Biochemist: The target is a DUF6911 family protein from Xanthomonas, possibly a single domain of it, and the binder is a nanobody.

Target: MSIIEEKMIKLGGYILSKDGEREQLTVLPNPSLSDVENYIDALSLSSGALSAWIDPKPEIGPYDLRLHAECGRFIIMLCKYMEDGDHEVDDILNTEAEKRTTEILGKPYYESSVTRNIDLIKMCFSDFLKKGNISPENLVTDW

Starting nanobody: QVQLQESGGGLVQPGGSLRLSCAASGTNFNSNLNGWYRQAPGKERELVASIFSSNITGYAESVEGRFTISRDNVKNTLYLQMNSLKPEDTAMYYCRDMTSGSWGQGTQVTVSS

The two are predicted to dock like this:
Amino acid sequence: MSIIEEKMIKLGGYILSKDGEREQLTVLPNPSLSDVENYIDALSLSSGALSAWIDPKPEIGPYDLRLHAECGRFIIMLCKYMEDGDHEVDDILNTEAEKRTTEILGKPYYESSVTRNIDLIKMCFSDFLKKGNISPENLVTDW
Amino acid sequence: QVQLQESGGGLVQPGGSLRLSCAASGTNFNSNLNGWYRQAPGKERELVASIFSSNITGYAESVEGRFTISRDNVKNTLYLQMNSLKPEDTAMYYCRDMTSGSWGQGTQVTVSS
């Protein structure tokens, strides 16, 4: 009997109460598109984070799609391992048209990278579930 | 098999109140993410209120301060208390067990003078 290494995508994250308390979202192995849309819908009404990650993590390439949400504002990032063992975080919605920053969950991001477009966020997660990656024309490298 | 049944809709005058209920079988609301969606004619279904297993809640801006989502874990029932109703709240309201993705069949709310 051969041992078959199986990679899967898992979905999880947390929500924040108005008091700053955190509730962990149930980790869903092999999530459906509906699972993703449900969590994104819930985050659109709250604050928190959502991650889709590859398990086990690859040695090279994309491993995690991360969403931060605050009061209907979203930022989405693609995390990748590089060949040298370092990692890169790409702010995939950055148009580079604006250098001003805003805070999401206490951290600064470029305003051009922040969106309220929930359908765009759902599409990014759908692509990641299908491909383990995001379309290159939407990728931007964080400095 | 998860089954959800909404009730409590009806016709109400502007400024009135309604309480929607959603009874569940085949799932436990107390361990799940749950929500109320609504769909007005010609519009897409939208999430208006959510409640997490810890009772952290979220509301759409259009209903915040007027609607209250709650859960009775003994009866396994999700509620939506709707106060200060407006004509724009007219819609079919659906409960959803967002963990399983199951939908109820909906209950109509009509706010009209």
């Amino acid at each position: 009997m051969s041992i078959i290494e199986e990679k899967m995508i898992k979905l999880g994250g947390y929500i924040l109460s108005k008091d700053g308390e955190r509730e962990q979202l149930t980790v869903l192995p092999n999530p459906s598109l509906s699972d993703v849309e449900n969590y994104i819908d819930a985050l659109s009404l709250s604050s928190g984070a959502l991650s889709a990650w590859i398990d086990p993590k690859p040695e090279i390439g994309p491993y995690d799609l991360r969403l931060h949400a605050e009061c209907g504002r979203f930022i989405i990032m693609l995390c990748k391992y590089m060949e040298d063992g370092d990692h890169e975080v790409d702010d995939i919605l950055n148009t580079e048209a604006e250098k001003r920053t805003t805070e999401i969950l206490g951290k600064p991001y470029y305003e051009s990278s922040v969106t309220r477009n929930i359908d765009l966020i759902k599409m990014c997660f759908s692509d990641f579930l299908k491909k383990g990656n995001i379309s290159p024309e939407n990728l931007v490298t964080d400095w | 098999q998860v089954q959800l049944q909404e009730s409590g809709g009806g016709l109400v005058q502007p400024g009135g109140s309604l309480r929607l209920s959603c009874a569940a079988s085949g799932t436990n609301f107390n361990s799940n993410l749950n929500g109320w969606y609504r769909q007005a004619p010609g519009k897409e279904r939208e999430l208006v209120a959510s409640i997490f297993s810890s009772n952290i809640t979220g509301y759409a801006e259009s209903v915040e301060g007027r609607f209250t989502i709650s859960r009775d874990n003994v009866k396994n029932t999700l509620y939506l208390q709707m106060n200060s109703l407006k004509p724009e709240d007219t819609a079919m309201y659906y409960c959803r067990d967002m963990t399983s993705g199951s939908w109820g069949q909906g209950t109509q709310v009509t706010v009209s003078s």

Where is the site?

Structural biologist: It spans target strand residues such as Ile15 and Glu23, the adjoining loop, and a helix from Ser34 to Leu45. Numbering is sequential along each chain, without an antibody scheme. All structures and binding effects here come from computation, not measurement. The best design so far is our reference.

Biochemist: Does Ser50Phe, in CDR2, reduce affinity?

Structural biologist: No, predicted affinity seems steady, so the reference stays. Serine only grazes target Leu45, whereas phenylalanine packs against Ile15, Ala42, Leu45 and Ser46. Losses may offset this: binder Leu33 and Phe52 leave Ala42, and binder Ser53 loses a hydrogen bond to Glu23.

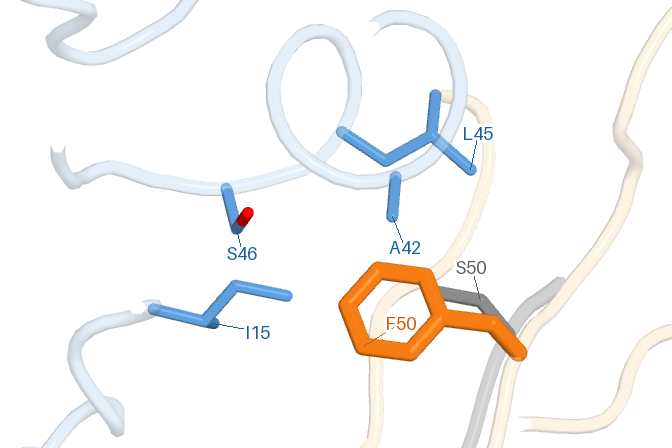
Ser50Phe beside target Ile15, Ala42, Leu45 and Ser46, with the old side chain gray, the new one orange and target residues blue. Dashes in these pictures mark polar contacts in a single prediction; the description keeps to bonds found in a majority of the models.

Biochemist: Would the CDR2 variant Phe52Asn bind better or worse?

Structural biologist: Far worse, by prediction. The ring rests on target Ile15, Glu23, Leu25 and Ala42, and with asparagine no reliable binding pose emerges. A small polar group probably cannot cover this largely nonpolar patch.

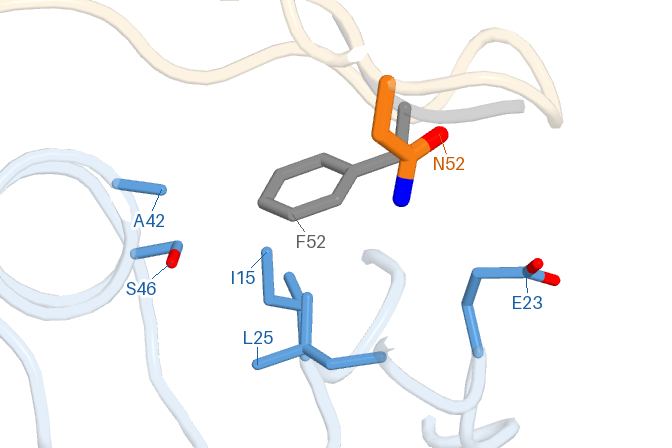
Phe52Asn with target Ile15, Glu23, Leu25 and Ala42.

Biochemist: I suppose Ile56Gln, also in CDR2, would impair recognition. True?

Structural biologist: True, predicted recognition suffers. Glutamine keeps contact with target Ser17 and hydrogen-bonds to its backbone, but gives up isoleucine's packing on Ile15. Binder Glu64 also loses its salt bridge to Lys18. The new bond apparently cannot repay those losses.

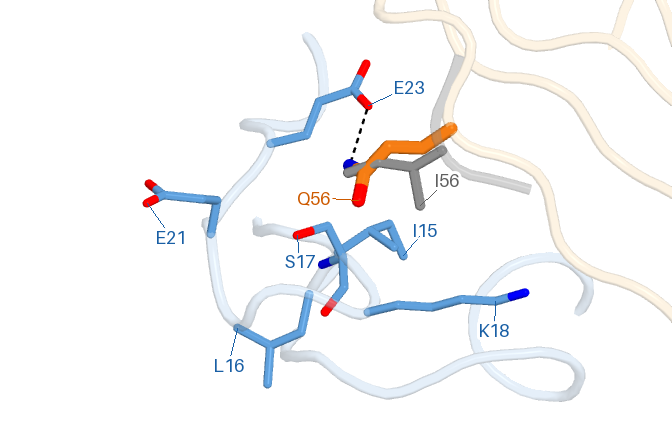
Ile56Gln with target Ile15, Ser17 and Lys18.

Biochemist: True or false: Thr99Asp, in CDR3, would outperform the reference.

Structural biologist: False, it is expected to underperform. Threonine lightly touches target Asp35, while aspartate hydrogen-bonds to Thr26. Losing threonine's methyl group and adding negative charge near an acidic surface may outweigh that bond.

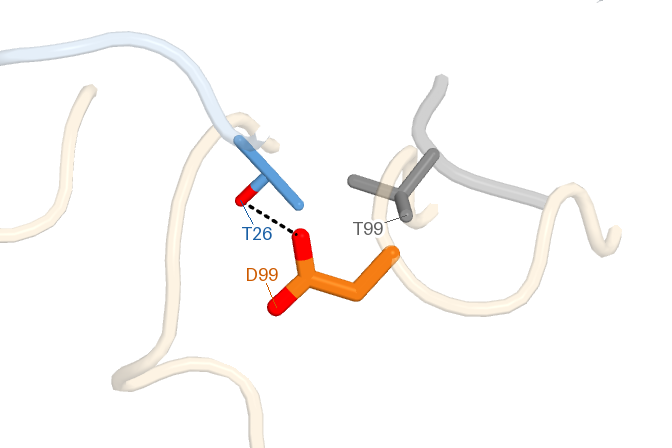
Thr99Asp with target Thr26.

Biochemist: Does Ser50Asp reduce affinity?

Structural biologist: Yes, predicted affinity falls sharply. Serine's slight contact with target Leu45 gives way to a complex that cannot be modelled with confidence. Burying a charge beside nonpolar Ala42 and Leu45, near acidic Asp41, is probably costly.

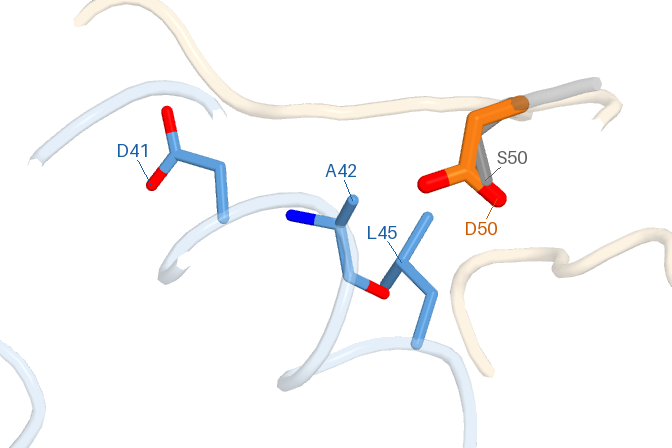
Ser50Asp laid onto the earlier design's pose, with target Asp41, Ala42 and Leu45.

Biochemist: I'm considering ordering Arg96Ile, in CDR3. Better or worse?

Structural biologist: Better; predicted binding improves, and this becomes the reference. Arginine hydrogen-bonds to target Ser34 and Asn38, while isoleucine just brushes Asn38. Binder Thr99 now packs on Thr26, though Leu33 and Phe52 lose Ala42. Perhaps arginine's bonds do not repay the cost of confining a long, charged side chain.

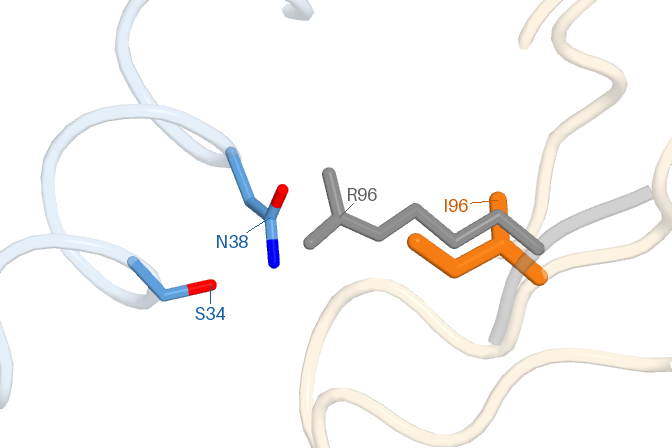
Arg96Ile with target Ser34 and Asn38.

Biochemist: With Ile96 in place, Ser50Asp would impair recognition. True?

Structural biologist: True, the predicted loss is again large. Serine still skims target Leu45, and aspartate again yields no dependable pose. This nonpolar spot seems to reject the charge in either background.

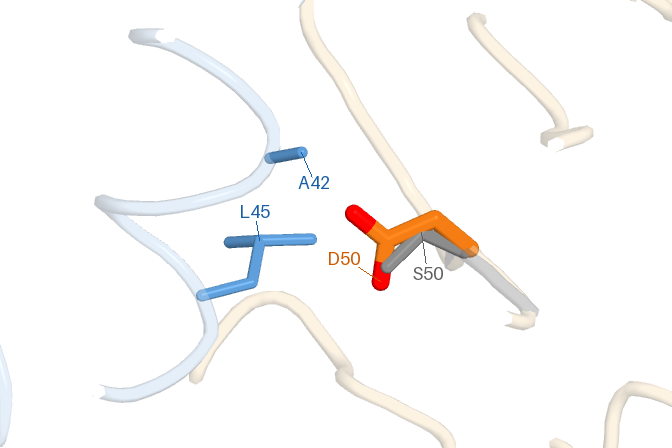
Ser50Asp laid onto the earlier design's pose, with target Ala42 and Leu45.

Biochemist: True or false: Phe29Leu, in CDR1, would beat the reference.

Structural biologist: True, it is predicted to, so the reference now carries Leu29 and Ile96. Neither side chain makes lasting contact with the target, so contacts do not explain the gain. An effect on the loop's shape is possible.

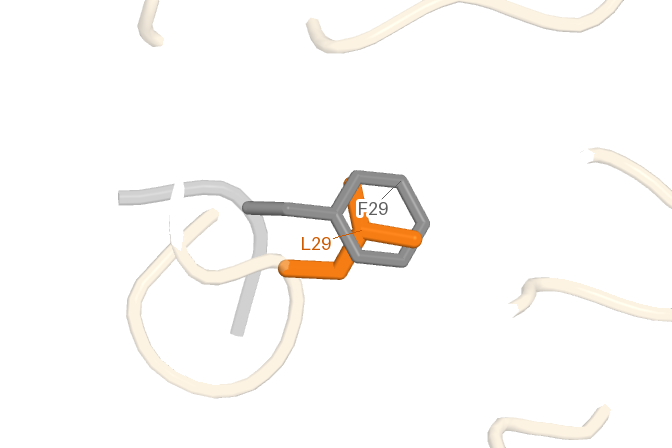
Phe29Leu, with no target residue close enough to be drawn.

Biochemist: Does Thr99Ser reduce affinity?

Structural biologist: Yes, computed affinity decreases. Threonine packs on target Thr26 in this reference, whereas serine merely grazes Leu28. Like aspartate, serine lacks the methyl group, which suggests that this small nonpolar branch matters.

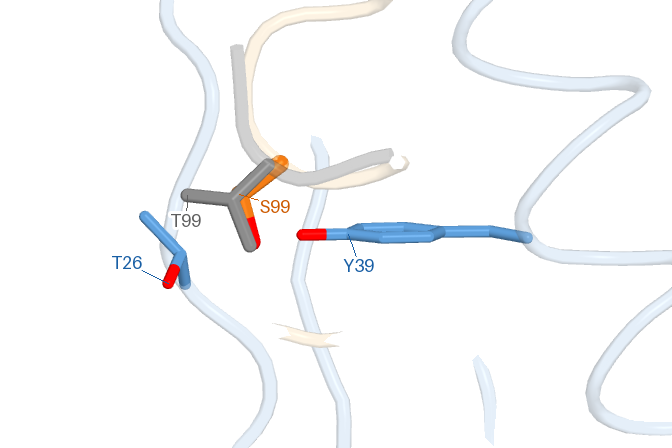
Thr99Ser with target Thr26 and Tyr39.

Biochemist: Would Ser53Tyr, in CDR2, bind better or worse?

Structural biologist: Worse; predicted binding drops. Tyrosine keeps the backbone hydrogen bond to target Glu23, replaces serine's side-chain bond with packing, and adds hydrogen bonds to Thr26. However, binder Ile56 comes off Ile15, so the ring may shift the loop at the expense of nonpolar contact.

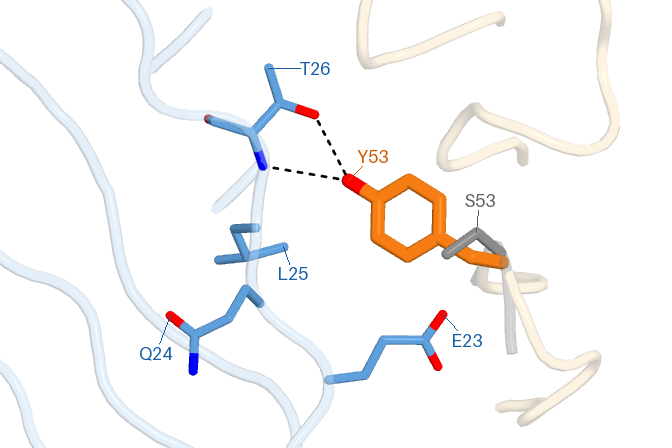
Ser53Tyr with target Glu23, Gln24, Leu25 and Thr26.

Biochemist: Suppose I say Gly58Asp, in CDR2, would impair recognition. True?

Structural biologist: True, and severely, according to the prediction. Glycine makes a glancing contact with target Leu45, and aspartate leaves no trustworthy pose. There may be little room here, especially for a charge against leucine.

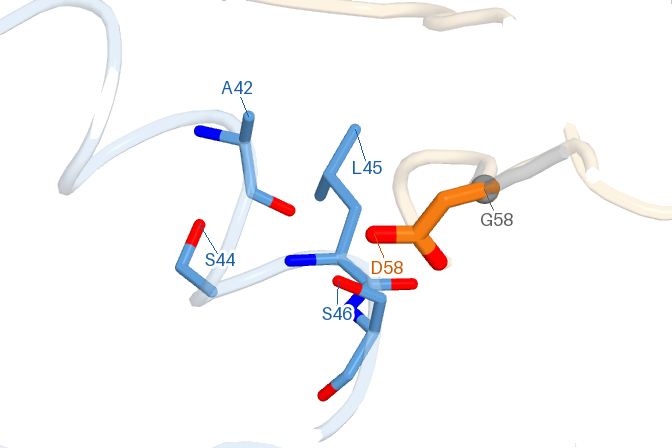
Gly58Asp laid onto the earlier design's pose, with target Ala42, Ser44, Leu45 and Ser46.

Biochemist: True or false: Leu33Trp, in CDR1, would outperform the reference.

Structural biologist: False, it is predicted to fall short. Leucine packs on target Tyr39, while tryptophan lies against Asn38 and Ala42. Binder Ile56, Glu64 and Met98 gain contacts, but Thr99 loses Thr26. The bulky ring may rearrange an interface that fits leucine better.

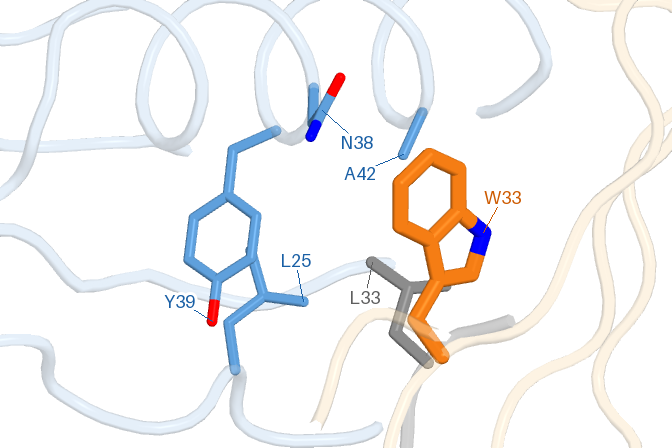
Leu33Trp with target Asn38, Tyr39 and Ala42.

Biochemist: Does Ser50Phe reduce affinity now that Leu29 and Ile96 are present?

Structural biologist: No, predicted affinity increases, making this the reference. Phenylalanine again replaces a faint touch on target Leu45 with packing on Ile15, Ala42, Leu45 and Ser46. Binder Phe52 gains contact with Gln24 and Ile56 with Glu23, although Ser53 and Ser54 lose hydrogen bonds to Glu23. Since this mutation only tied before, covering the patch seems to pay off depending on the background. We cannot tell which earlier mutation enables it.

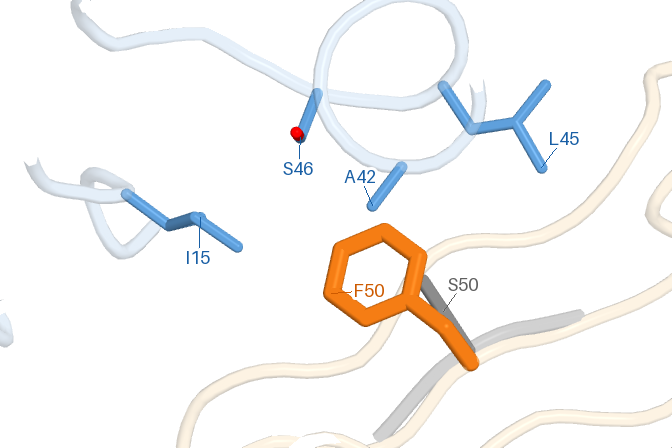
Ser50Phe with target Ile15, Ala42, Leu45 and Ser46.

Biochemist: If I order Asn32Gln, in CDR1, should I expect better or worse binding?

Structural biologist: Worse, the prediction says. Asparagine has no stable target contact, while the longer glutamine reaches Thr26. Binder Ser54 regains a hydrogen bond to Glu23, but Phe52 loses Gln24 and Ile56 loses Ile15. That lost packing plausibly outweighs the gains.

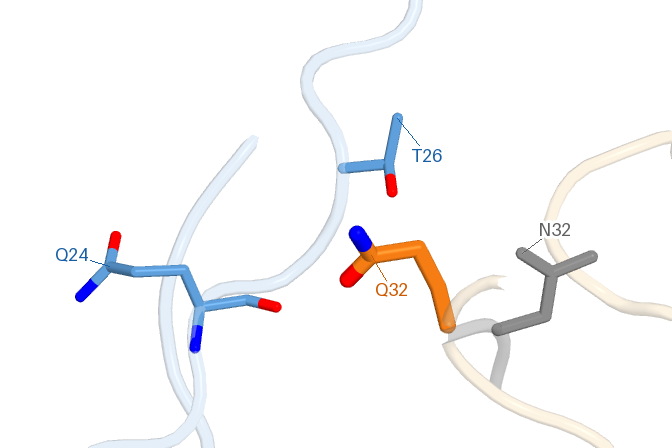
Asn32Gln with target Gln24 and Thr26.

Biochemist: Gly101Asn, in CDR3, would impair recognition. True?

Structural biologist: Not true; predicted recognition stays about the same, and we keep glycine. It scarcely meets target Asp35, whereas asparagine hydrogen-bonds to Asn38. Binder Tyr37 loses its own bond to Asn38, and Leu33 gains contact with Ala42 as Leu47 loses it. These look like even trades.

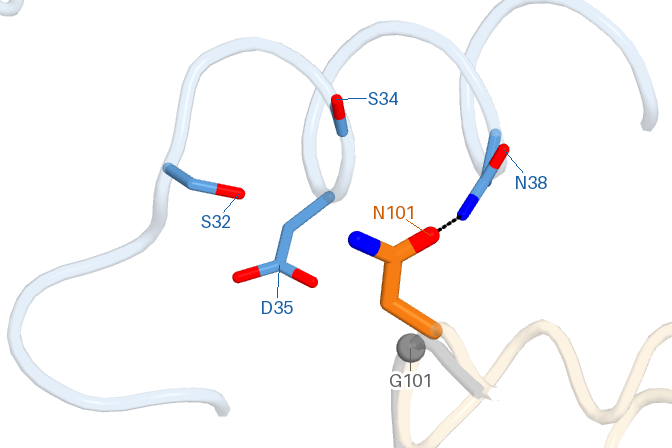
Gly101Asn with target Ser34, Asp35 and Asn38.

Biochemist: Which design is best overall?

Structural biologist: The one combining Phe29Leu, Ser50Phe and Arg96Ile. It is predicted to bind far better than the start, with a confidently modelled interface.

Final nanobody: QVQLQESGGGLVQPGGSLRLSCAASGTNLNSNLNGWYRQAPGKERELVAFIFSSNITGYAESVEGRFTISRDNVKNTLYLQMNSLKPEDTAMYYCIDMTSGSWGQGTQVTVSS

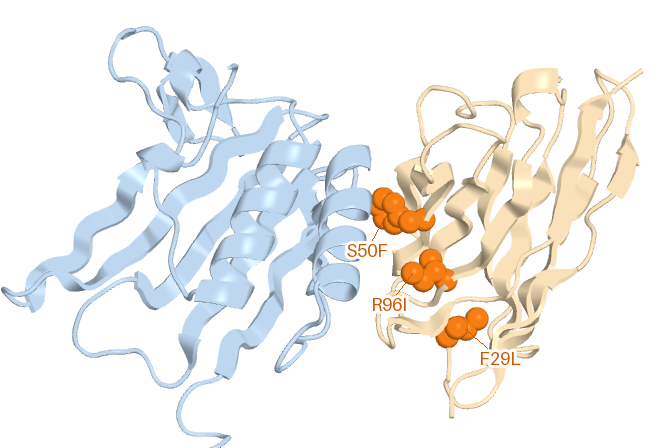
The final complex, with the target pale blue, the binder pale orange and side chains that differ from the start as orange spheres.

Biochemist: What does this target want from a binder?

Structural biologist: The predictions favor nonpolar coverage of target Ile15, Leu25, Ala42 and Leu45. Binder Phe50 and Phe52 supply aromatic rings, flanked by aliphatic Leu33, Leu47 and Ile56. Binder Tyr37 hydrogen-bonds to target Asn38 and Asp41, Met98 rests on Asn38, and Thr99 packs on Thr26. Isoleucine is preferred to arginine at binder position 96, and leucine to phenylalanine at 29, with Phe50 helping only alongside that pair in these variants.

The predictions disfavor aspartate at binder positions 50, 58 and 99, polar amides at 52 and 56, trimming Thr99 to serine, and the larger side chains tried at 32, 33 and 53. They give little reason to add a hydrogen bond at the cost of packing on target Ile15.